The target is an integrase from Ralstonia, possibly a single domain of it.

Target sequence: MNPMDELKKLMPAVELPQGDAVDLMQVAMLLADYDYARAMTLVAAMRSALMAGDLHSIDDIRFISVNVDGVQWKKPREVIEGVRIDRAELARWLASRDVNLPSTSPALRWVNRR

Starting minibinder sequence: QGDFYRLTKKQAKEVVAFKERHNLPATIKVVDKEGDYVTLLIEPKGNKEMRKELRQIFSLLAFILKFRR

Predicted starting complex, target first:
Amino acid sequence: MNPMDELKKLMPAVELPQGDAVDLMQVAMLLADYDYARAMTLVAAMRSALMAGDLHSIDDIRFISVNVDGVQWKKPREVIEGVRIDRAELARWLASRDVNLPSTSPALRWVNRR
Amino acid sequence: QGDFYRLTKKQAKEVVAFKERHNLPATIKVVDKEGDYVTLLIEPKGNKEMRKELRQIFSLLAFILKFRR
């Protein structure tokens, strides 16, 4: 079986977050309405924004210090996967990017609530 | 050249099993352990397009394992 075909079969139903802290991949999948290509494009845009300082995360993503073969290593991009973003910060960033998403999207309405 | 993934020990074993089952050209090292969590360094091999595809595969796999009950 193709690895992408297995991943598609294993994909869980993704629910809206219950709090104001949102997982980057979770919200990307919801905003993209489970279009994996769109979701990964959105993830890439959010990752670039996080590294550039245009989008701020709750978690410290600037670097992780690890010892690999006796060498201290800092890799700022390596923890973006588990990164959480505050809902209000995500709403601000989406507005600044002129993203043309339907206003009726439940995920977009959730991001912009208040 | 690689990405770090913070996973539970169980999830990390499943990532390694997936890589082996599909014979994916990537290396996986455990670079940190804290409680029930480990940090994996996953380094894709191949040309730019192959490495991009592998990064997407591992990112999606980690997401699936995180949101699975």

Every structure and binding outcome here comes from computation, not measurement.

## Step 1: K29R+S59F

K29R+S59F is likely, relative to the starting sequence, beneficial for binding the target. In binder helix 2, S59 only grazes target M25, M40 and E81, whereas F59 rests against M25, M29, A39, M40 and V43. On binder strand 2, R29 keeps the salt bridge that K29 makes with target D69. Covering a methionine-rich patch with an aromatic ring is the more plausible source of the gain, although neither change is tested alone. The variant becomes the parent sequence.

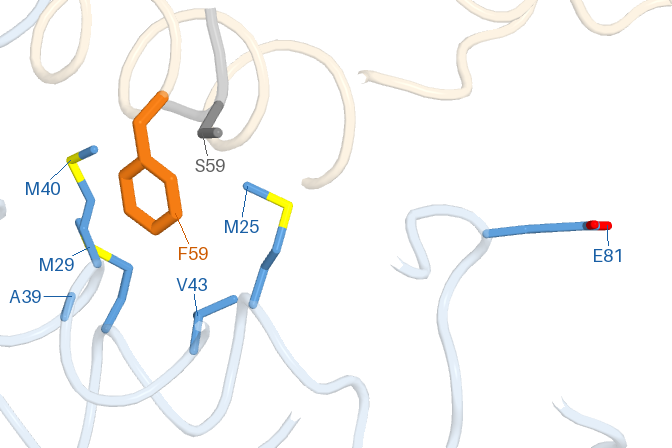
S59F with target M25, M29, A39, M40, V43 and E81, showing the old side chain in gray, the new one in orange and target residues in blue. Throughout, dashed lines are the polar contacts of just the one model drawn; the text counts only contacts that most of the models share.

## Step 2: Y5E+L60F

With Y5E+L60F, the binder may well bind the target much as before. In helix 2, L60 contacts target L7, M11 and Y36; F60 trades L7 for M4 and M29. The binder repositions, and its F59 loses target A39 and V43, which may offset the ring's wider reach. Position 5, on strand 1, makes no consistent contact with either side chain. The parent sequence is kept.

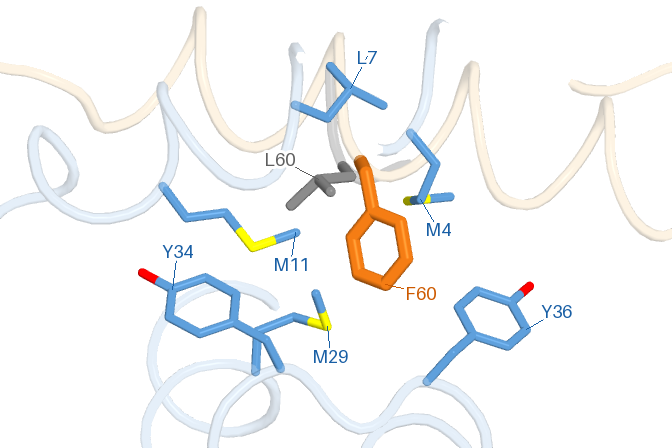
L60F with target M4, L7, M11, M29, Y34 and Y36.

## Step 3: G2E+Y37K

There is reason to expect that G2E+Y37K makes binding neither stronger nor weaker. In a binder loop, G2 has no lasting contact, while E2 lies against target R47 without forming a salt bridge. Position 37, on strand 3, engages the target as neither tyrosine nor lysine. Both sites appear peripheral, and neither change is retained.

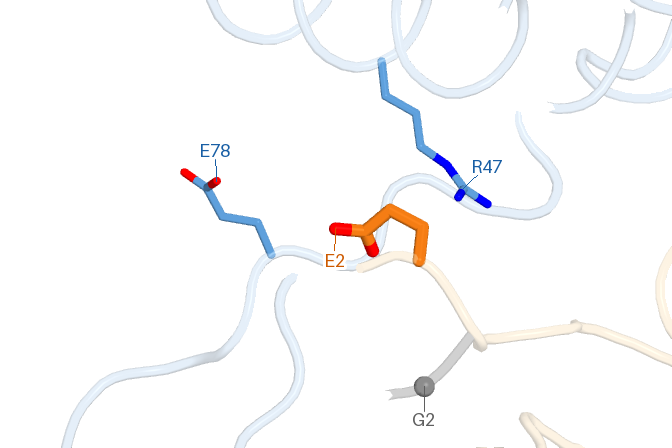
G2E with target R47 and E78, the old binder laid onto the new pose.

## Step 4: Y5D+F63I

The prediction for Y5D+F63I is essentially unaltered binding. In helix 2, F63 spans target M11, P12, M25, M29 and Y34, whereas the smaller I63 reaches only M25. D5, unlike Y5, brushes target I80. The binder settles differently, its F4 gaining target V68 and I80 and its H22 a hydrogen bond to the backbone of target M1. These contacts may compensate for the missing ring. The parent sequence stays.

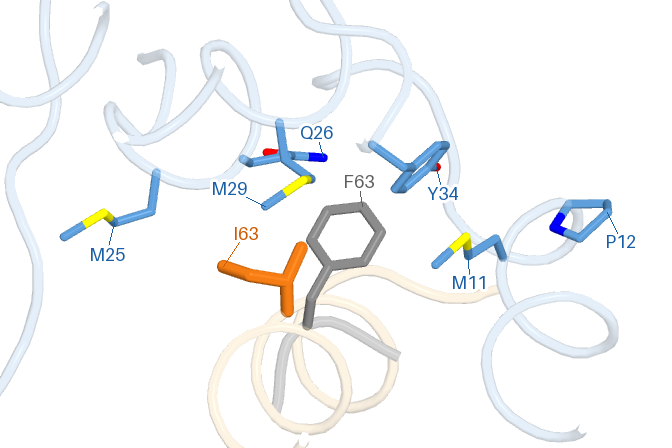
F63I with target M11, P12, M25, Q26, M29 and Y34.

## Step 5: Q56E

In the model, the Q56E change seems to help. Both glutamine and glutamate lie against target M40 from helix 2, and the new charge finds no salt-bridge partner. Elsewhere, binder F67 gains target M25, while binder K66 loses its salt bridge to target D23. The gain belongs to this single change, but the contacts do not explain it. E56 is carried forward.

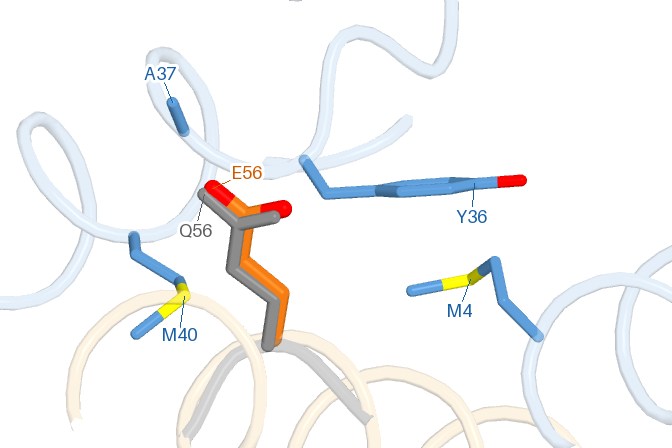
Q56E with target M4, Y36, A37 and M40.

## Step 6: I57D+L60M

Between the parent sequence and the I57D+L60M variant, the better predicted binder is the parent. In helix 2, I57 contacts target P3, whereas D57 sits against target L7. M60 keeps the contacts of L60 and adds target M4, while binder F63 loses target P12 and Y34. A carboxylate is costly to strip of water beside a leucine, so I57D is the likelier cause, though it is not isolated. Both changes are dropped.

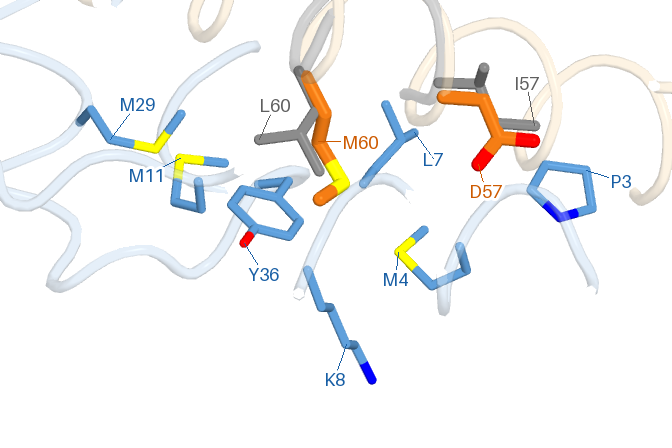
L60M and I57D with target P3, M4, L7, K8, M11, M29 and Y36.

## Step 7: Y5F+I64L

Y5F+I64L is likely, relative to the parent sequence, highly detrimental to binding. In helix 2, L64 meets the same target residues as I64, namely L7, L10 and M11, and F5 loses the faint contact of Y5 with target M25 and E81. The binder moves, and its V31 and D32 leave target V66 and I64. The branching of isoleucine may matter for fit, but the local contacts do not account for so large a loss. The variant is discarded.

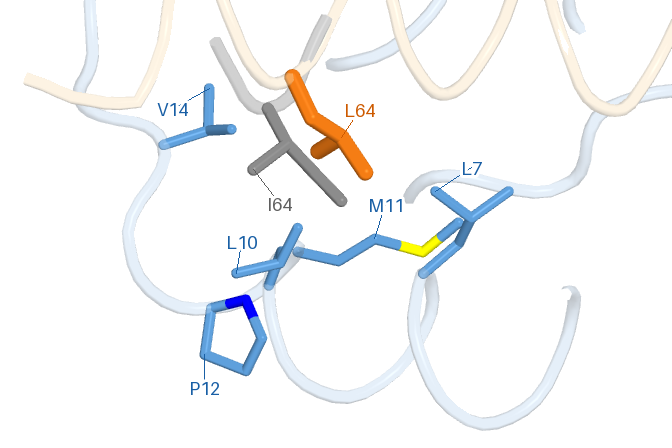
I64L with target L7, L10, M11, P12 and V14.

## Step 8: T39I+R69Y

With T39I+R69Y, the binder may well bind the target less avidly. On strand 3, threonine and isoleucine both contact target I64, so the added hydrophobicity brings no new partner. Position 69, at the binder's C-terminus, stays uninvolved. Binder F63 loses target P12 and Y34, but nothing at the changed sites explains the decline. The parent sequence is kept.

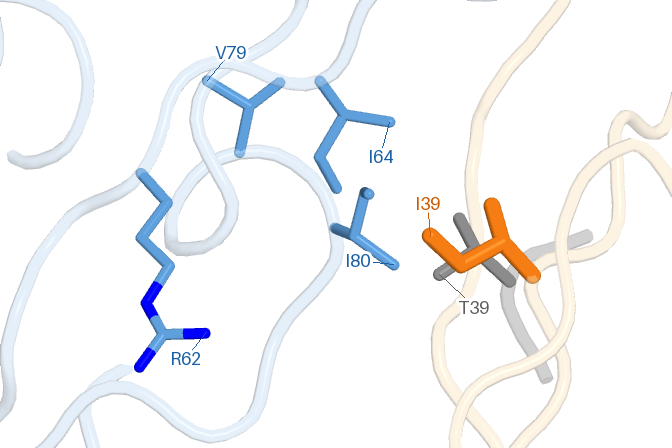
T39I with target R62, I64, V79 and I80.

## Step 9: L60F+F63V

There is reason to expect that L60F+F63V makes binding much weaker. F60 gives up target L7 and gains M4, M29 and Y34. V63 retains only target M29, losing the contacts of F63 with M11, P12, V14, M25 and Y34, and the binder is displaced. Earlier variants tolerate F60 and a smaller residue at 63 separately, so the cost may come from valine specifically or from altering both helix neighbors at once. Neither change is retained.

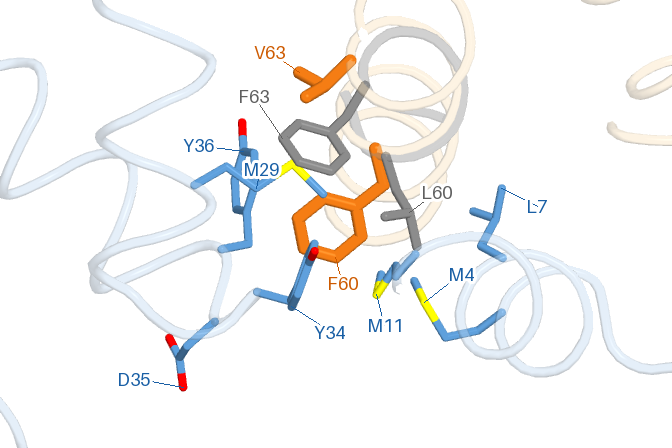
L60F and F63V with target M4, L7, M11, M29, Y34, D35 and Y36.

## Step 10: F18R+L60F

The prediction for F18R+L60F is severely impaired binding. In helix 1, F18 covers target P3 and L7, whereas R18 instead forms a salt bridge with target E6. F60 exchanges target L7 and Y36 for M4 and M29, and the binder reorients. Since F60 is tolerated in step 2, suspicion falls on F18R or on the combined withdrawal from L7, for which an ion pair is probably a poor substitute. The parent sequence stays.

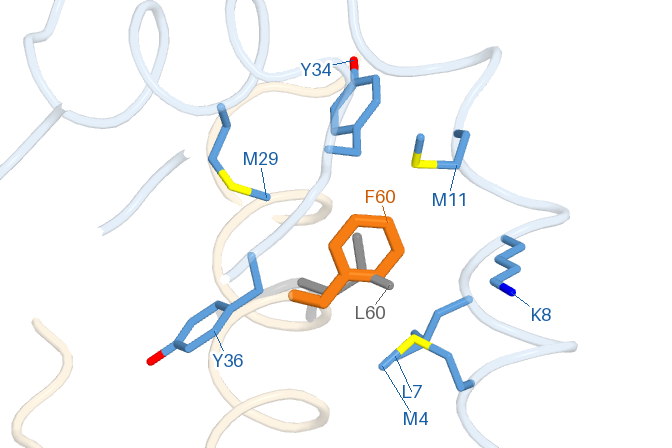
L60F with target M4, L7, K8, M11, M29, Y34 and Y36.

## Step 11: R21H+E56F

In the model, the R21H+E56F pair seems to do little. In helix 1, R21 forms a salt bridge with target E6, which the shorter, mostly uncharged H21 scarcely reaches. F56 contacts target M4 and Y36 in place of M40, and the binder's placement alters. A nonpolar gain may cancel an electrostatic loss, or both may be small. The variant is not adopted.

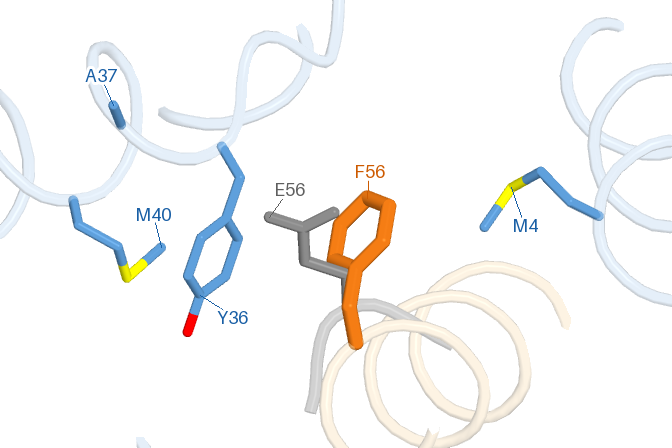
E56F with target M4, Y36, A37 and M40.

## Step 12: F18W+L61V

Of the parent sequence and the F18W+L61V variant, the parent is predicted to bind better. W18 keeps target P3 and L7 and adds E6, while V61, in helix 2, still touches target L7 as L61 does. Nearby, binder I57 trades target P3 for L7, and binder L60 trades M11 for M4. A bulkier ring and a shorter aliphatic chain may disturb the fit around L7, but their effects cannot be separated. Both are dropped.

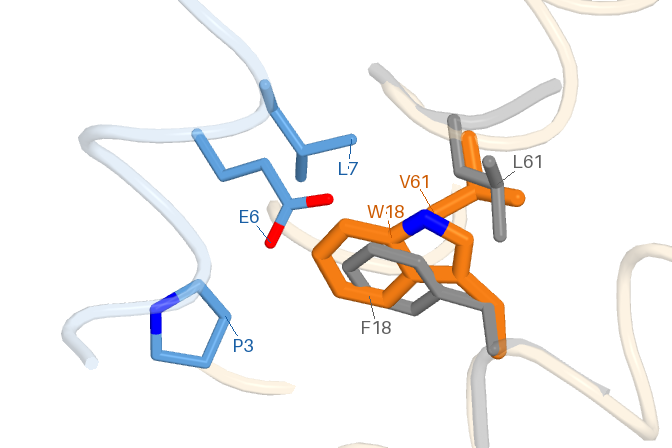
F18W and L61V with target P3, E6 and L7.

## Step 13: H22Y+E34H

H22Y+E34H is likely, relative to the parent sequence, neutral for binding. In helix 1, Y22 preserves the contact of H22 with target P3 and its hydrogen bond to E6, and also leans on N2 and E6. On strand 2, H34 replaces the salt bridge between E34 and target R62 with a marginal contact. That bridge is apparently dispensable, or else balanced by the tyrosine. The parent sequence is kept.

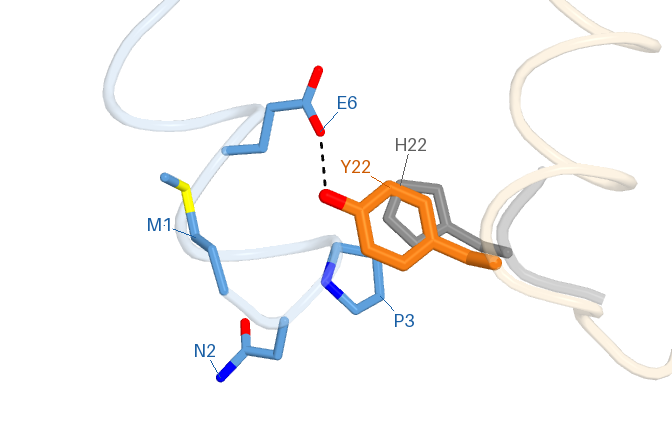
H22Y with target M1, N2, P3 and E6.

## Step 14: L60K

With L60K, the binder may well bind about as it did before. K60 loses target L7 and Y36, keeps M11 and gains M29. The binder adjusts its position, bringing its F4 against target V68, W73 and K75. Lysine's long aliphatic stem may partly stand in for leucine, and this single change suggests that position 60 tolerates some substitution. L60 remains.

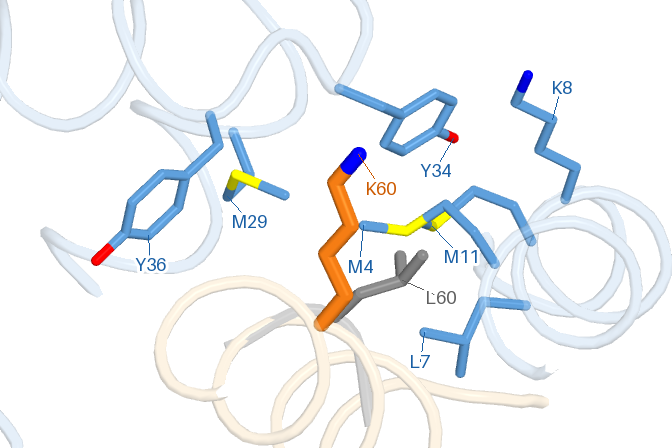
L60K with target M4, L7, K8, M11, M29, Y34 and Y36.

## Step 15: E56M+R69D

There is reason to expect that E56M+R69D makes binding stronger. E56 touches only target M40, whereas M56 lies against M4, Y36, A37 and M40. Along helix 2, binder I57, L60 and I64 gain target L7, M4 and P12, respectively, though F59 loses M29 and F63 loses Y34. Flexible, nonpolar methionine plausibly fills this site while keeping M40, which F56 gives up. Neither R69 nor D69 holds a target contact, but an effect of that charge reversal cannot be excluded. Both changes enter the parent sequence.

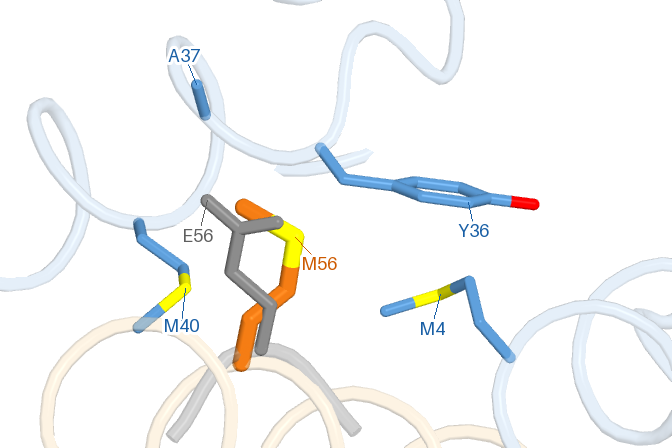
E56M with target M4, Y36, A37 and M40.

## Step 16: L60T+F63M

The prediction for L60T+F63M is greatly impaired binding. The small, polar T60 keeps target L7 and gains M29 but loses M4, M11 and Y36. M63 holds only target M29, giving up M11, P12, V14 and M25. The binder slips into another position, and its M56 loses target A37. As in step 9, altering both residues may remove too much of the nonpolar core. The parent sequence stands.

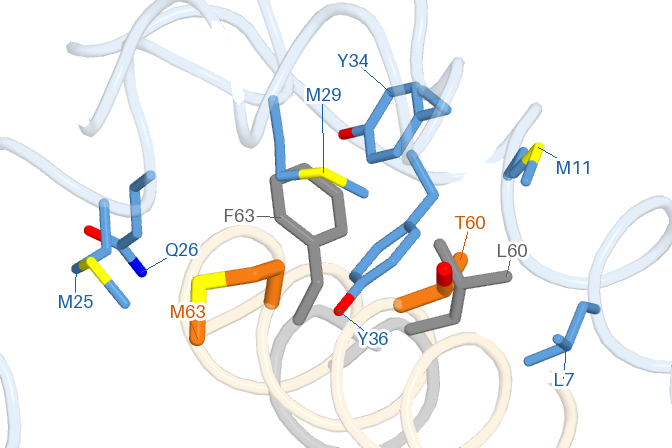
F63M and L60T with target L7, M11, M25, Q26, M29, Y34 and Y36.

## Final design and target preferences

The best design is the step 15 variant, which differs from the start by K29R+Q56M+S59F+R69D. It is predicted to bind far better than the starting sequence, with a confidently modelled interface.

Final sequence: QGDFYRLTKKQAKEVVAFKERHNLPATIRVVDKEGDYVTLLIEPKGNKEMRKELRMIFFLLAFILKFRD

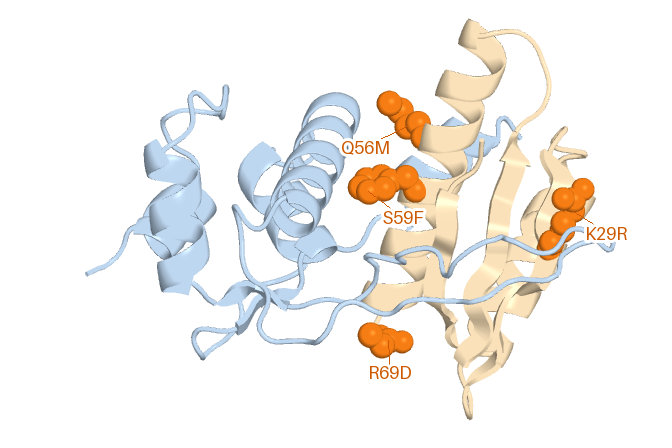
The final complex, with the target in pale blue, the binder in pale orange and side chains that differ from the start as orange spheres.

The predictions favor a broad nonpolar face on binder helix 2, laid against the target's methionine-rich helices. They favor an aromatic residue at 59 for target M25, M40 and V43, and a flexible hydrophobic residue at 56 for target M4, Y36, A37 and M40. Binder F18, I57, L61 and I64 surround target L7 and appear best kept, while binder L60 and F63 cover target M11 and its surroundings. Most of these assignments are inferred from paired changes.

The margins appear more forgiving. Binder R21 and H22 supply a salt bridge and a hydrogen bond to target E6, and binder F4 and V31 meet target I64 and nearby loop residues. Variants that change binder position 2, 21, 22, 34 or 37 leave predicted binding about level.

The predictions argue against placing charge at binder 18 or 57, changing 60 and 63 together, and assuming that conservative swaps around target L7 are harmless.